The starting design was a 90-residue, largely helical minibinder that had no reliably predicted position on its target, a STAS/SEC14 domain-containing protein from Alphaproteobacteria. All structures and outcomes described here came from computation, and none was checked at the bench.

Target sequence: MPLHWIIDSRTRLVAVTAEGDFTRTDLEAYLRAVDGGGAVAWRKLFDARHGRPAMGQDDMLAVSVLFRGYHQRGPVGALALVVTDAQAERVSRALGVLASADRSMRIFDDLDKARRWIESVPA

Starting design: MSDDEKWELFALALIAGSNPLFGALLDLAAGGETLSGERAAKAIKLIKKFLKENKENSKKFFKEEEHAKFDEKEKKEAKEEWKKLVEELK

A model of the two together, with the target as the first chain:
Amino acid sequence: MPLHWIIDSRTRLVAVTAEGDFTRTDLEAYLRAVDGGGAVAWRKLFDARHGRPAMGQDDMLAVSVLFRGYHQRGPVGALALVVTDAQAERVSRALGVLASADRSMRIFDDLDKARRWIESVPA
Amino acid sequence: MSDDEKWELFALALIAGSNPLFGALLDLAAGGETLSGERAAKAIKLIKKFLKENKENSKKFFKEEEHAKFDEKEKKEAKEEWKKLVEELK
Repeated sequence: MPLHWIIDSRTRLVAVTAEGDFTRTDLEAYLRAVDGGGAVAWRKLFDARHGRPAMGQDDMLAVSVLFRGYHQRGPVGALALVVTDAQAERVSRALGVLASADRSMRIFDDLDKARRWIESVPA
Repeated sequence: MSDDEKWELFALALIAGSNPLFGALLDLAAGGETLSGERAAKAIKLIKKFLKENKENSKKFFKEEEHAKFDEKEKKEAKEEWKKLVEELK
């Protein structure tokens, strides 16, 4: 299972770890679990250092529609995304769009730094 | 598709709903219920062009890994670029 998550109600934190190839179906299952657990507005820690997305253009657009649906329903929590230095260059092009986004989001290459930041964000 | 492109698409999916102008672009590209290959490819091409033109904002964010912030000028410029992308799809 390429995505593993813990929905921790004590800390109001969703912790997600990617290991191996993860697809549109895996992300959809994750999002349904978060929604079913009442955690859409909770802060999130996504450790992608050991994962690899396996999505094409149509998959990206379909997942984007799902995320837009959640944002239209109410607040979506802050995101700490952890990647390796090699992955960060690939992601940095998309992160330029964050200048116009309303979501608090940070990228890290160190899980401990990411956890400290996301835990400092109000639940 | 290269690993670079797969990571770009994943990152775009993560931010898609949080950006109102990207949401408008996505609605236009999707044409309601249909995610056509041609419209999807055009939308992705325009999004990649926008990302390329905003590379310095990406570098600033990356260099300030824990505390990266965009100032109001950078936010305004990004919103204007998104408006241009939406118009190009119409």

Each mutant was built on, and compared with, the best design up to that point, called the current lead. Residues belong to the binder unless identified as the target's.

The first mutant, K52E in helix 3, came out ahead in the prediction and became the current lead. The binder now took a defined position, with E52 forming a salt bridge to target R93. Reversing the charge plausibly turned repulsion from this arginine into attraction.

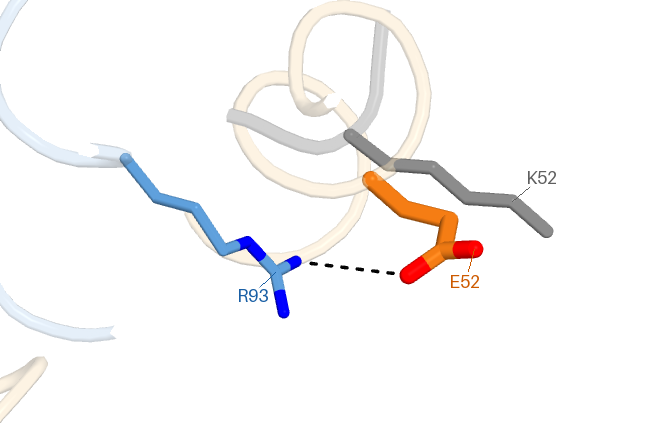
K52E is shown with target R93, with the old side chain in gray, the new one in orange and target residues in blue. Dashes in these pictures mark polar contacts in a single prediction; the text follows the consensus of the predictions, so the two can differ.

K59R, also in helix 3, made no appreciable difference to the prediction and was not kept. Neither lysine nor arginine touched the target consistently, and new packing between L51 and target A94 brought no evident benefit.

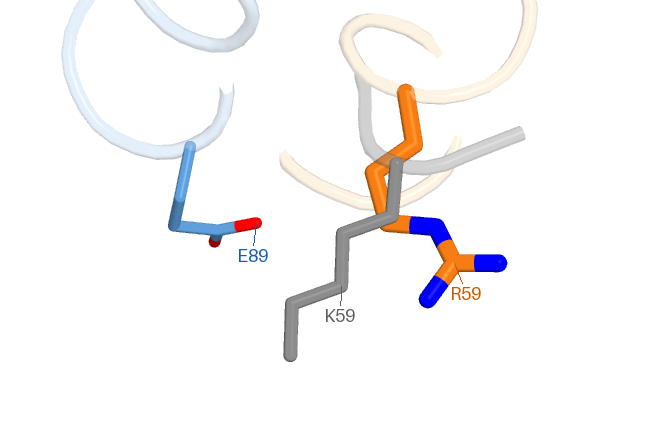
K59R is shown with target E89.

The helix 1 pair E8Q and L12V was computed to be about neutral, so the current lead stood. Glutamine gave up the salt bridge to target R93, while valine, like leucine, only grazed the target. A new hydrogen bond from S58 to the backbone of target R93 may have offset the loss.

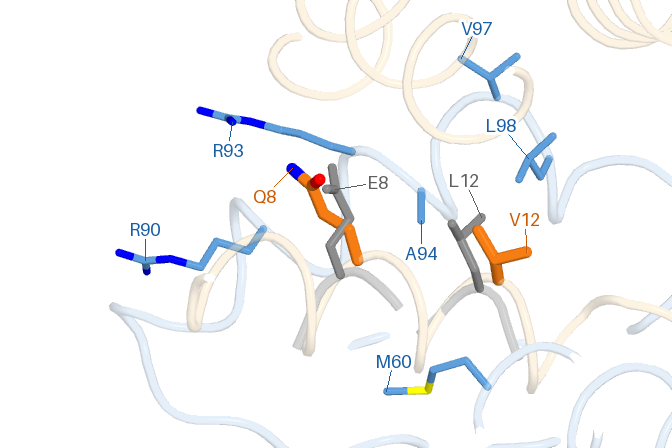
E8Q and L12V are shown with target M60, R90, R93, A94, V97 and L98.

Combining L9E in helix 1 with F61M in a loop was computed to be unfavorable, and both were dropped. The binder no longer had a dependable placement. L9 had rested against target G56, Q57 and M60, and F61 against target L95. Either a charge beside the methionine or the loss of the aromatic ring could have been responsible.

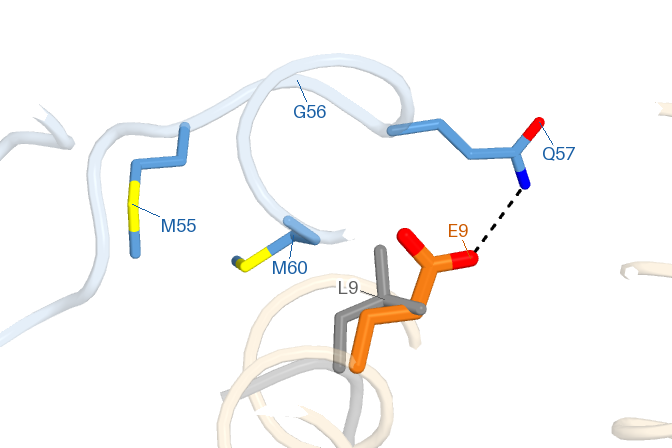
L9E is shown with target M55, G56, Q57 and M60.

With A24K in helix 2 and A78N in helix 4, the design came out ahead, and both were carried forward. N78 preserved the packing on target A99 and added a hydrogen bond to the backbone of target G96, which alanine's side chain cannot make. K24 had no lasting contact and L14 left target L79, making the asparagine the likelier, though unproven, contributor.

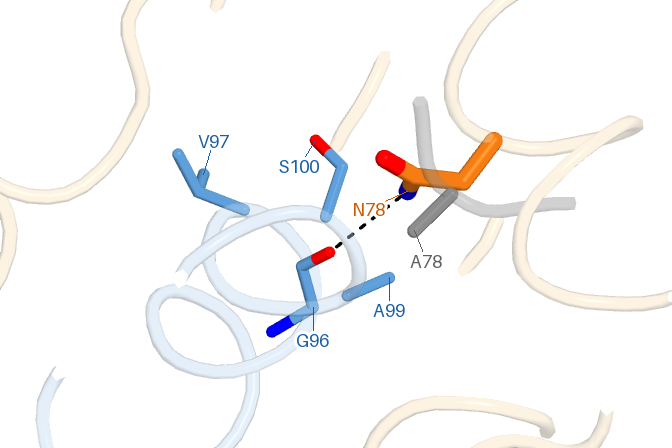
A78N is shown with target G96, V97, A99 and S100.

The loop replacement T34G was computed to be favorable and joined the current lead. Neither residue engaged the target, but helix 1 shifted its contacts: W7 packed on target V83 and hydrogen-bonded to target Q87, M1 reached target Q57, and L9 left target G56. Glycine's backbone freedom may have let the helices settle differently.

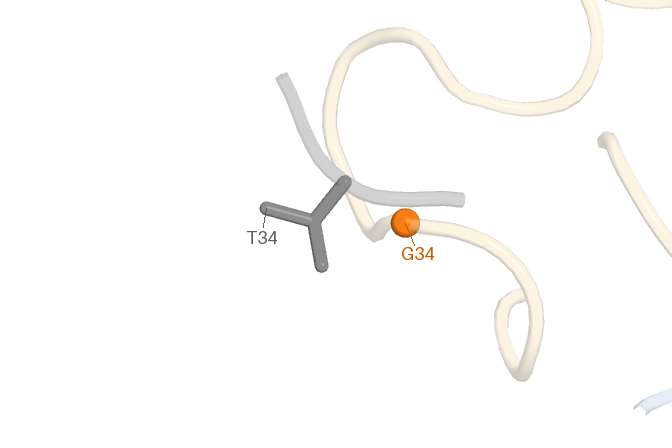
T34G is shown, with no target residue near enough to be drawn.

D4K in helix 1, together with I44K in helix 3, fell far behind in the prediction and was discarded. K44 kept the packing on target Q57 and L61 and even gained a salt bridge to target D58. However, K4 brought a positive charge near target R93, and W7 lost its contacts with target V83 and Q87. Repulsion in this arginine-rich region was a plausible cause.

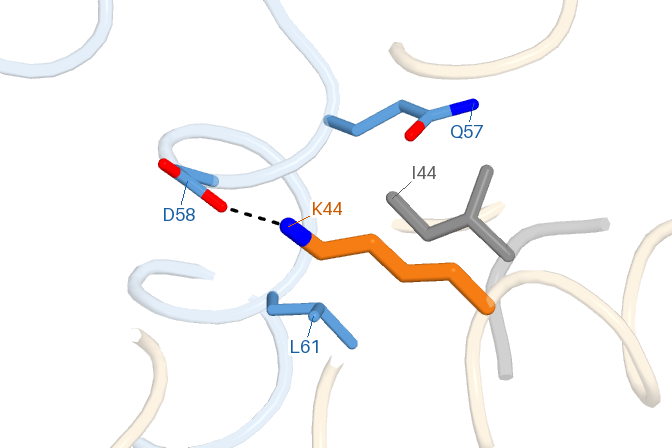
I44K is shown with target Q57, D58 and L61.

A mutant carrying D4E and A13N in helix 1 and G17H in the following loop was computed to be strongly unfavorable and was set aside. No reliable binding position remained. D4 had packed on target R90 and A13 on target V63, while G17 had skimmed target R68 and H71. All three replacements added bulk, so crowding was possible, but none could be singled out.

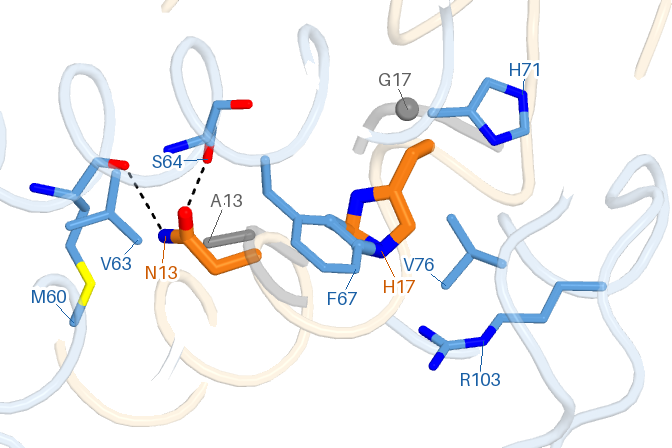
A13N and G17H are shown with target M60, V63, S64, F67, H71, V76 and R103.

S36K in a loop and L51Y in helix 3 left the design behind the current lead in the prediction, and neither was retained. K36 lost serine's faint contact with target D58. The tyrosine lay on target A94 and V97, whereas leucine had packed on target R93. The large ring may have displaced helix 1, since M1 and W7 both lost contacts.

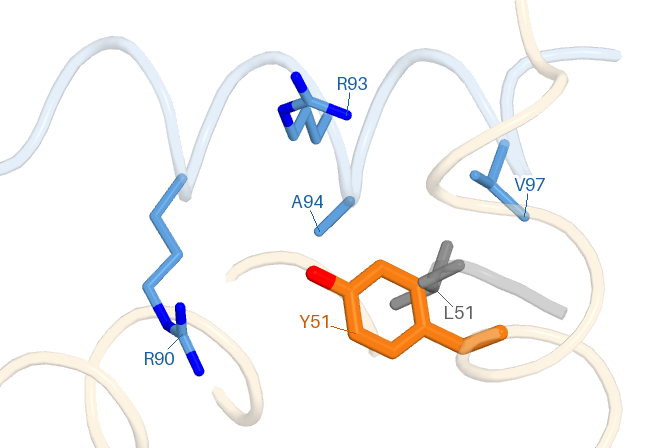
L51Y is shown with target R90, R93, A94 and V97.

Pairing E8D in helix 1 with S18N in the following loop was computed to be unfavorable, leaving the current lead unchanged. E8 had formed salt bridges to target R90 and R93, but the shorter aspartate reached only R93. Residue 18 gained a backbone hydrogen bond with target D102 and packing on target R103, and D4 paired with target R90. These gains apparently did not offset the losses, which included the bond from W7 to target Q87.

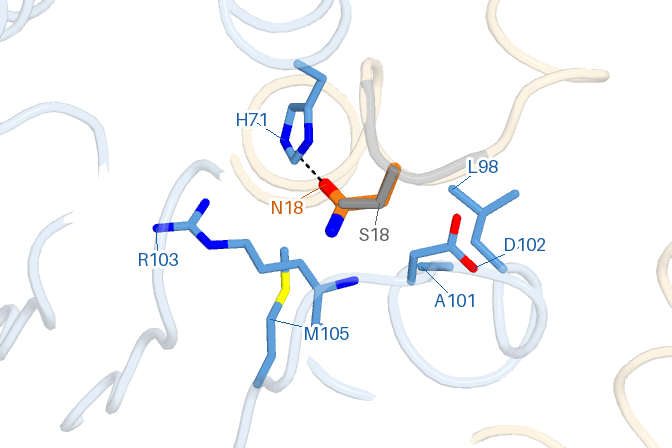
S18N is shown with target H71, L98, A101, D102, R103 and M105.

K6Q in helix 1, with F50L and L51I in helix 3, came out ahead, and all three entered the current lead. Where lysine had made only glancing contact, Q6 packed on target P53 and M60 and hydrogen-bonded to the backbone of target A54 and M55, a natural role for an amide beside a loop. L50 and I51 both gained nonpolar packing on target V97, and I51 retained target R93. Either site could have supplied the benefit.

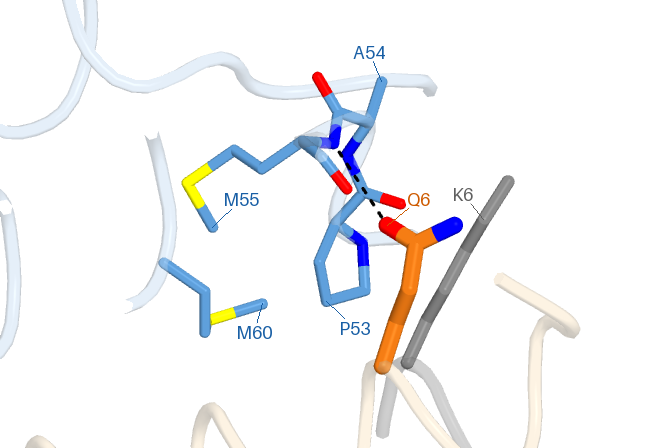
K6Q is shown with target P53, A54, M55 and M60.

The prediction for L35I in a loop and K48L in helix 3 was favorable, and both were adopted. Their own contacts did not explain this: I35 lost leucine's packing on target L61 and A62, and L48 lost a marginal contact with target Q57. The effect may have been indirect, as W7, L12 and L14 gained packing on target R90, A94 and F46, respectively.

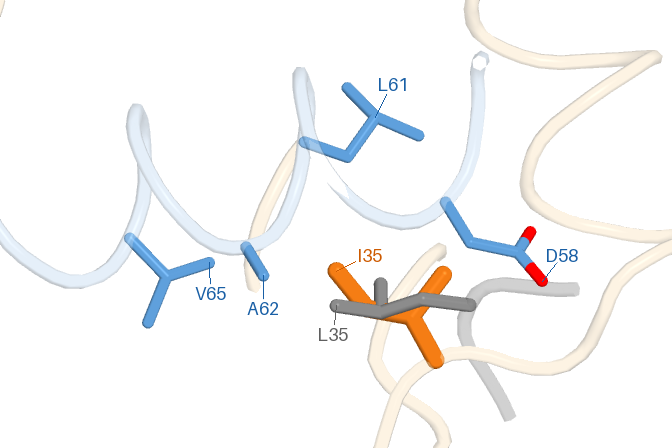
L35I is shown with target D58, L61, A62 and V65.

Q6I in helix 1, I51F in helix 3 and K63S in a loop together came out far behind and were rejected. I6 still touched target P53 but could not make glutamine's hydrogen bonds. F51, like the earlier tyrosine, packed on target V97 but not R93. S63 lost the salt bridges to target D85 and D109. Each replacement removed something, so the blame could not be divided.

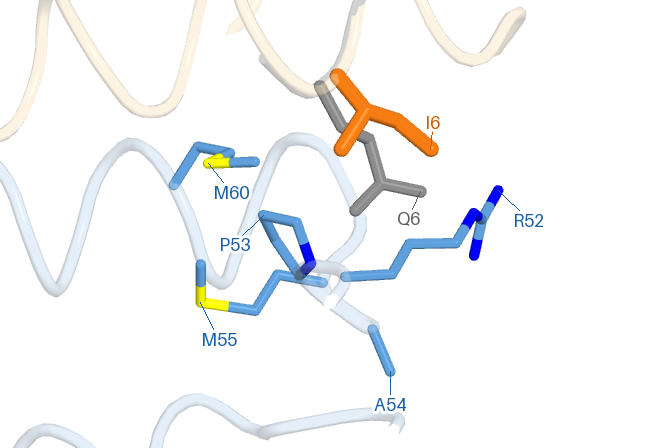
Q6I is shown with target R52, P53, A54, M55 and M60.

On its own, D3S in helix 1 was computed to be highly unfavorable and was not kept. Aspartate had packed against target R52 and formed a salt bridge with it, whereas serine hardly reached it. Q6 also lost its bond to target A54, and W7 left target R90, suggesting that this charge pair helped position the start of the helix.

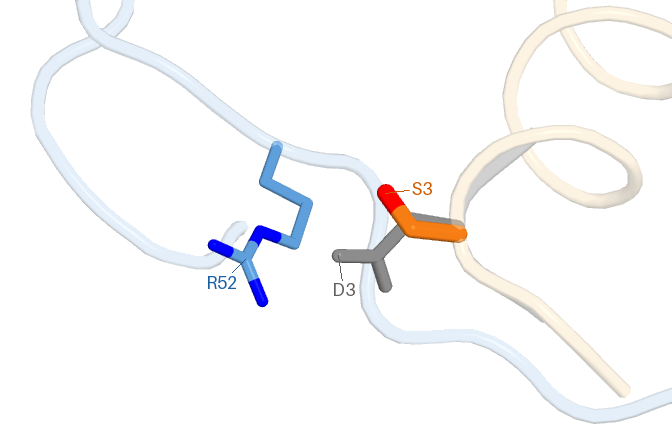
D3S is shown with target R52.

The mutant with E52P in helix 3 and E66Q in a loop dropped far behind in the prediction and was abandoned. Both replacements removed a salt bridge, to target R93 and R106, respectively. Proline may also have distorted the helix, so the cost could not be assigned to charge alone.

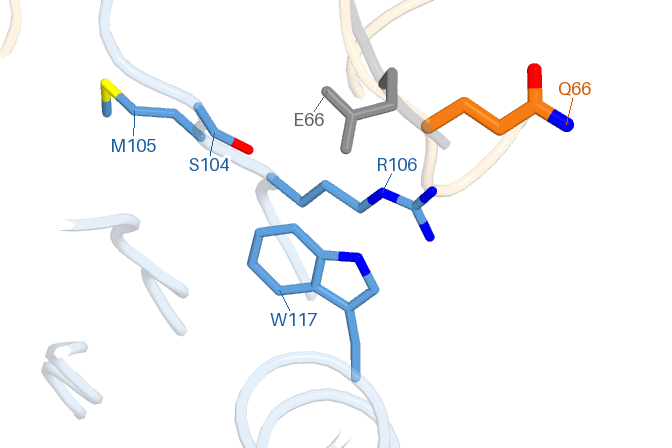
E66Q is shown with target S104, M105, R106 and W117.

L9Y in helix 1 carried a large predicted penalty, and leucine was retained. Tyrosine extended the packing from target M60 to G56 and Q57 and hydrogen-bonded to Q57. Yet M1 lost target Q57 and M60, and D3 lost its packing on target R52. The ring seemed to have gained its contacts at its neighbors' expense.

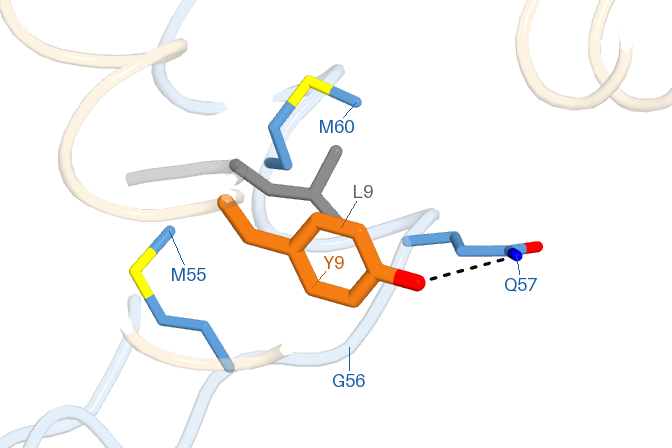
L9Y is shown with target M55, G56, Q57 and M60.

L12F in helix 1, L50M in helix 3 and F61Y in a loop were jointly computed to be very unfavorable and were not adopted. F12 traded target A94 for V97 while keeping L98, M50 stayed on target V97, and Y61 held target L95 but lost G96. Q6 and F10 both left target M60, so added bulk may have unseated helix 1.

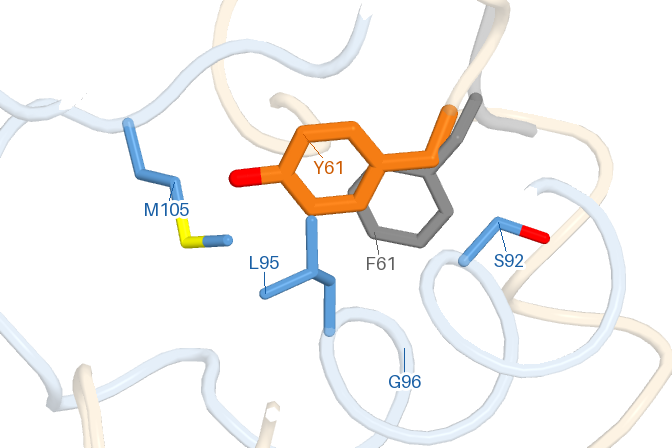
F61Y is shown with target S92, L95, G96 and M105.

The best design overall therefore carried K6Q, A24K, T34G, L35I, K48L, F50L, L51I, K52E and A78N. It came out far ahead of the start, with a confidently modelled interface.

Final design: MSDDEQWELFALALIAGSNPLFGKLLDLAAGGEGISGERAAKAIKLILKLIEENKENSKKFFKEEEHAKFDEKEKKENKEEWKKLVEELK

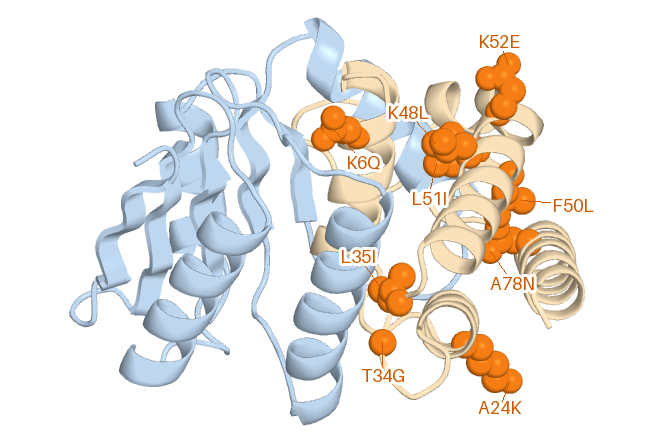
The final complex is shown with the target in pale blue, the binder in pale orange and side chains that differ from the start as orange spheres.

For this target, the predictions favored a helix 1 with a nonpolar face and acidic residues near its start. W7 lay between target P53 and R90, L9 and F10 met target M60, and L12, L14 and I15 covered a hydrophobic surface including target F46, F67, L95 and L98. Carboxylates suited the surrounding arginines, with D3 at target R52, D4 and E8 at target R90, and E8 and E52 at target R93. Single replacements supported D3 and E52 most directly, while glutamine at position 8 had been tolerated in an early mutant.

Elsewhere, the favored design placed aliphatic L50 and I51 on target V97, aromatic F61 on target L95 and G96, and the amides Q6 and N78 against exposed target backbone. K63 paired with target D85 and D109, and E66 with target R106. The predictions argued against losing the acid at position 3, placing lysine near target R93, and putting tyrosine at position 9. Less certainly, because they were tried only in combination, they disfavored aromatic rings at positions 12 and 51. Extra contacts at one residue were a poor guide when its neighbors lost theirs.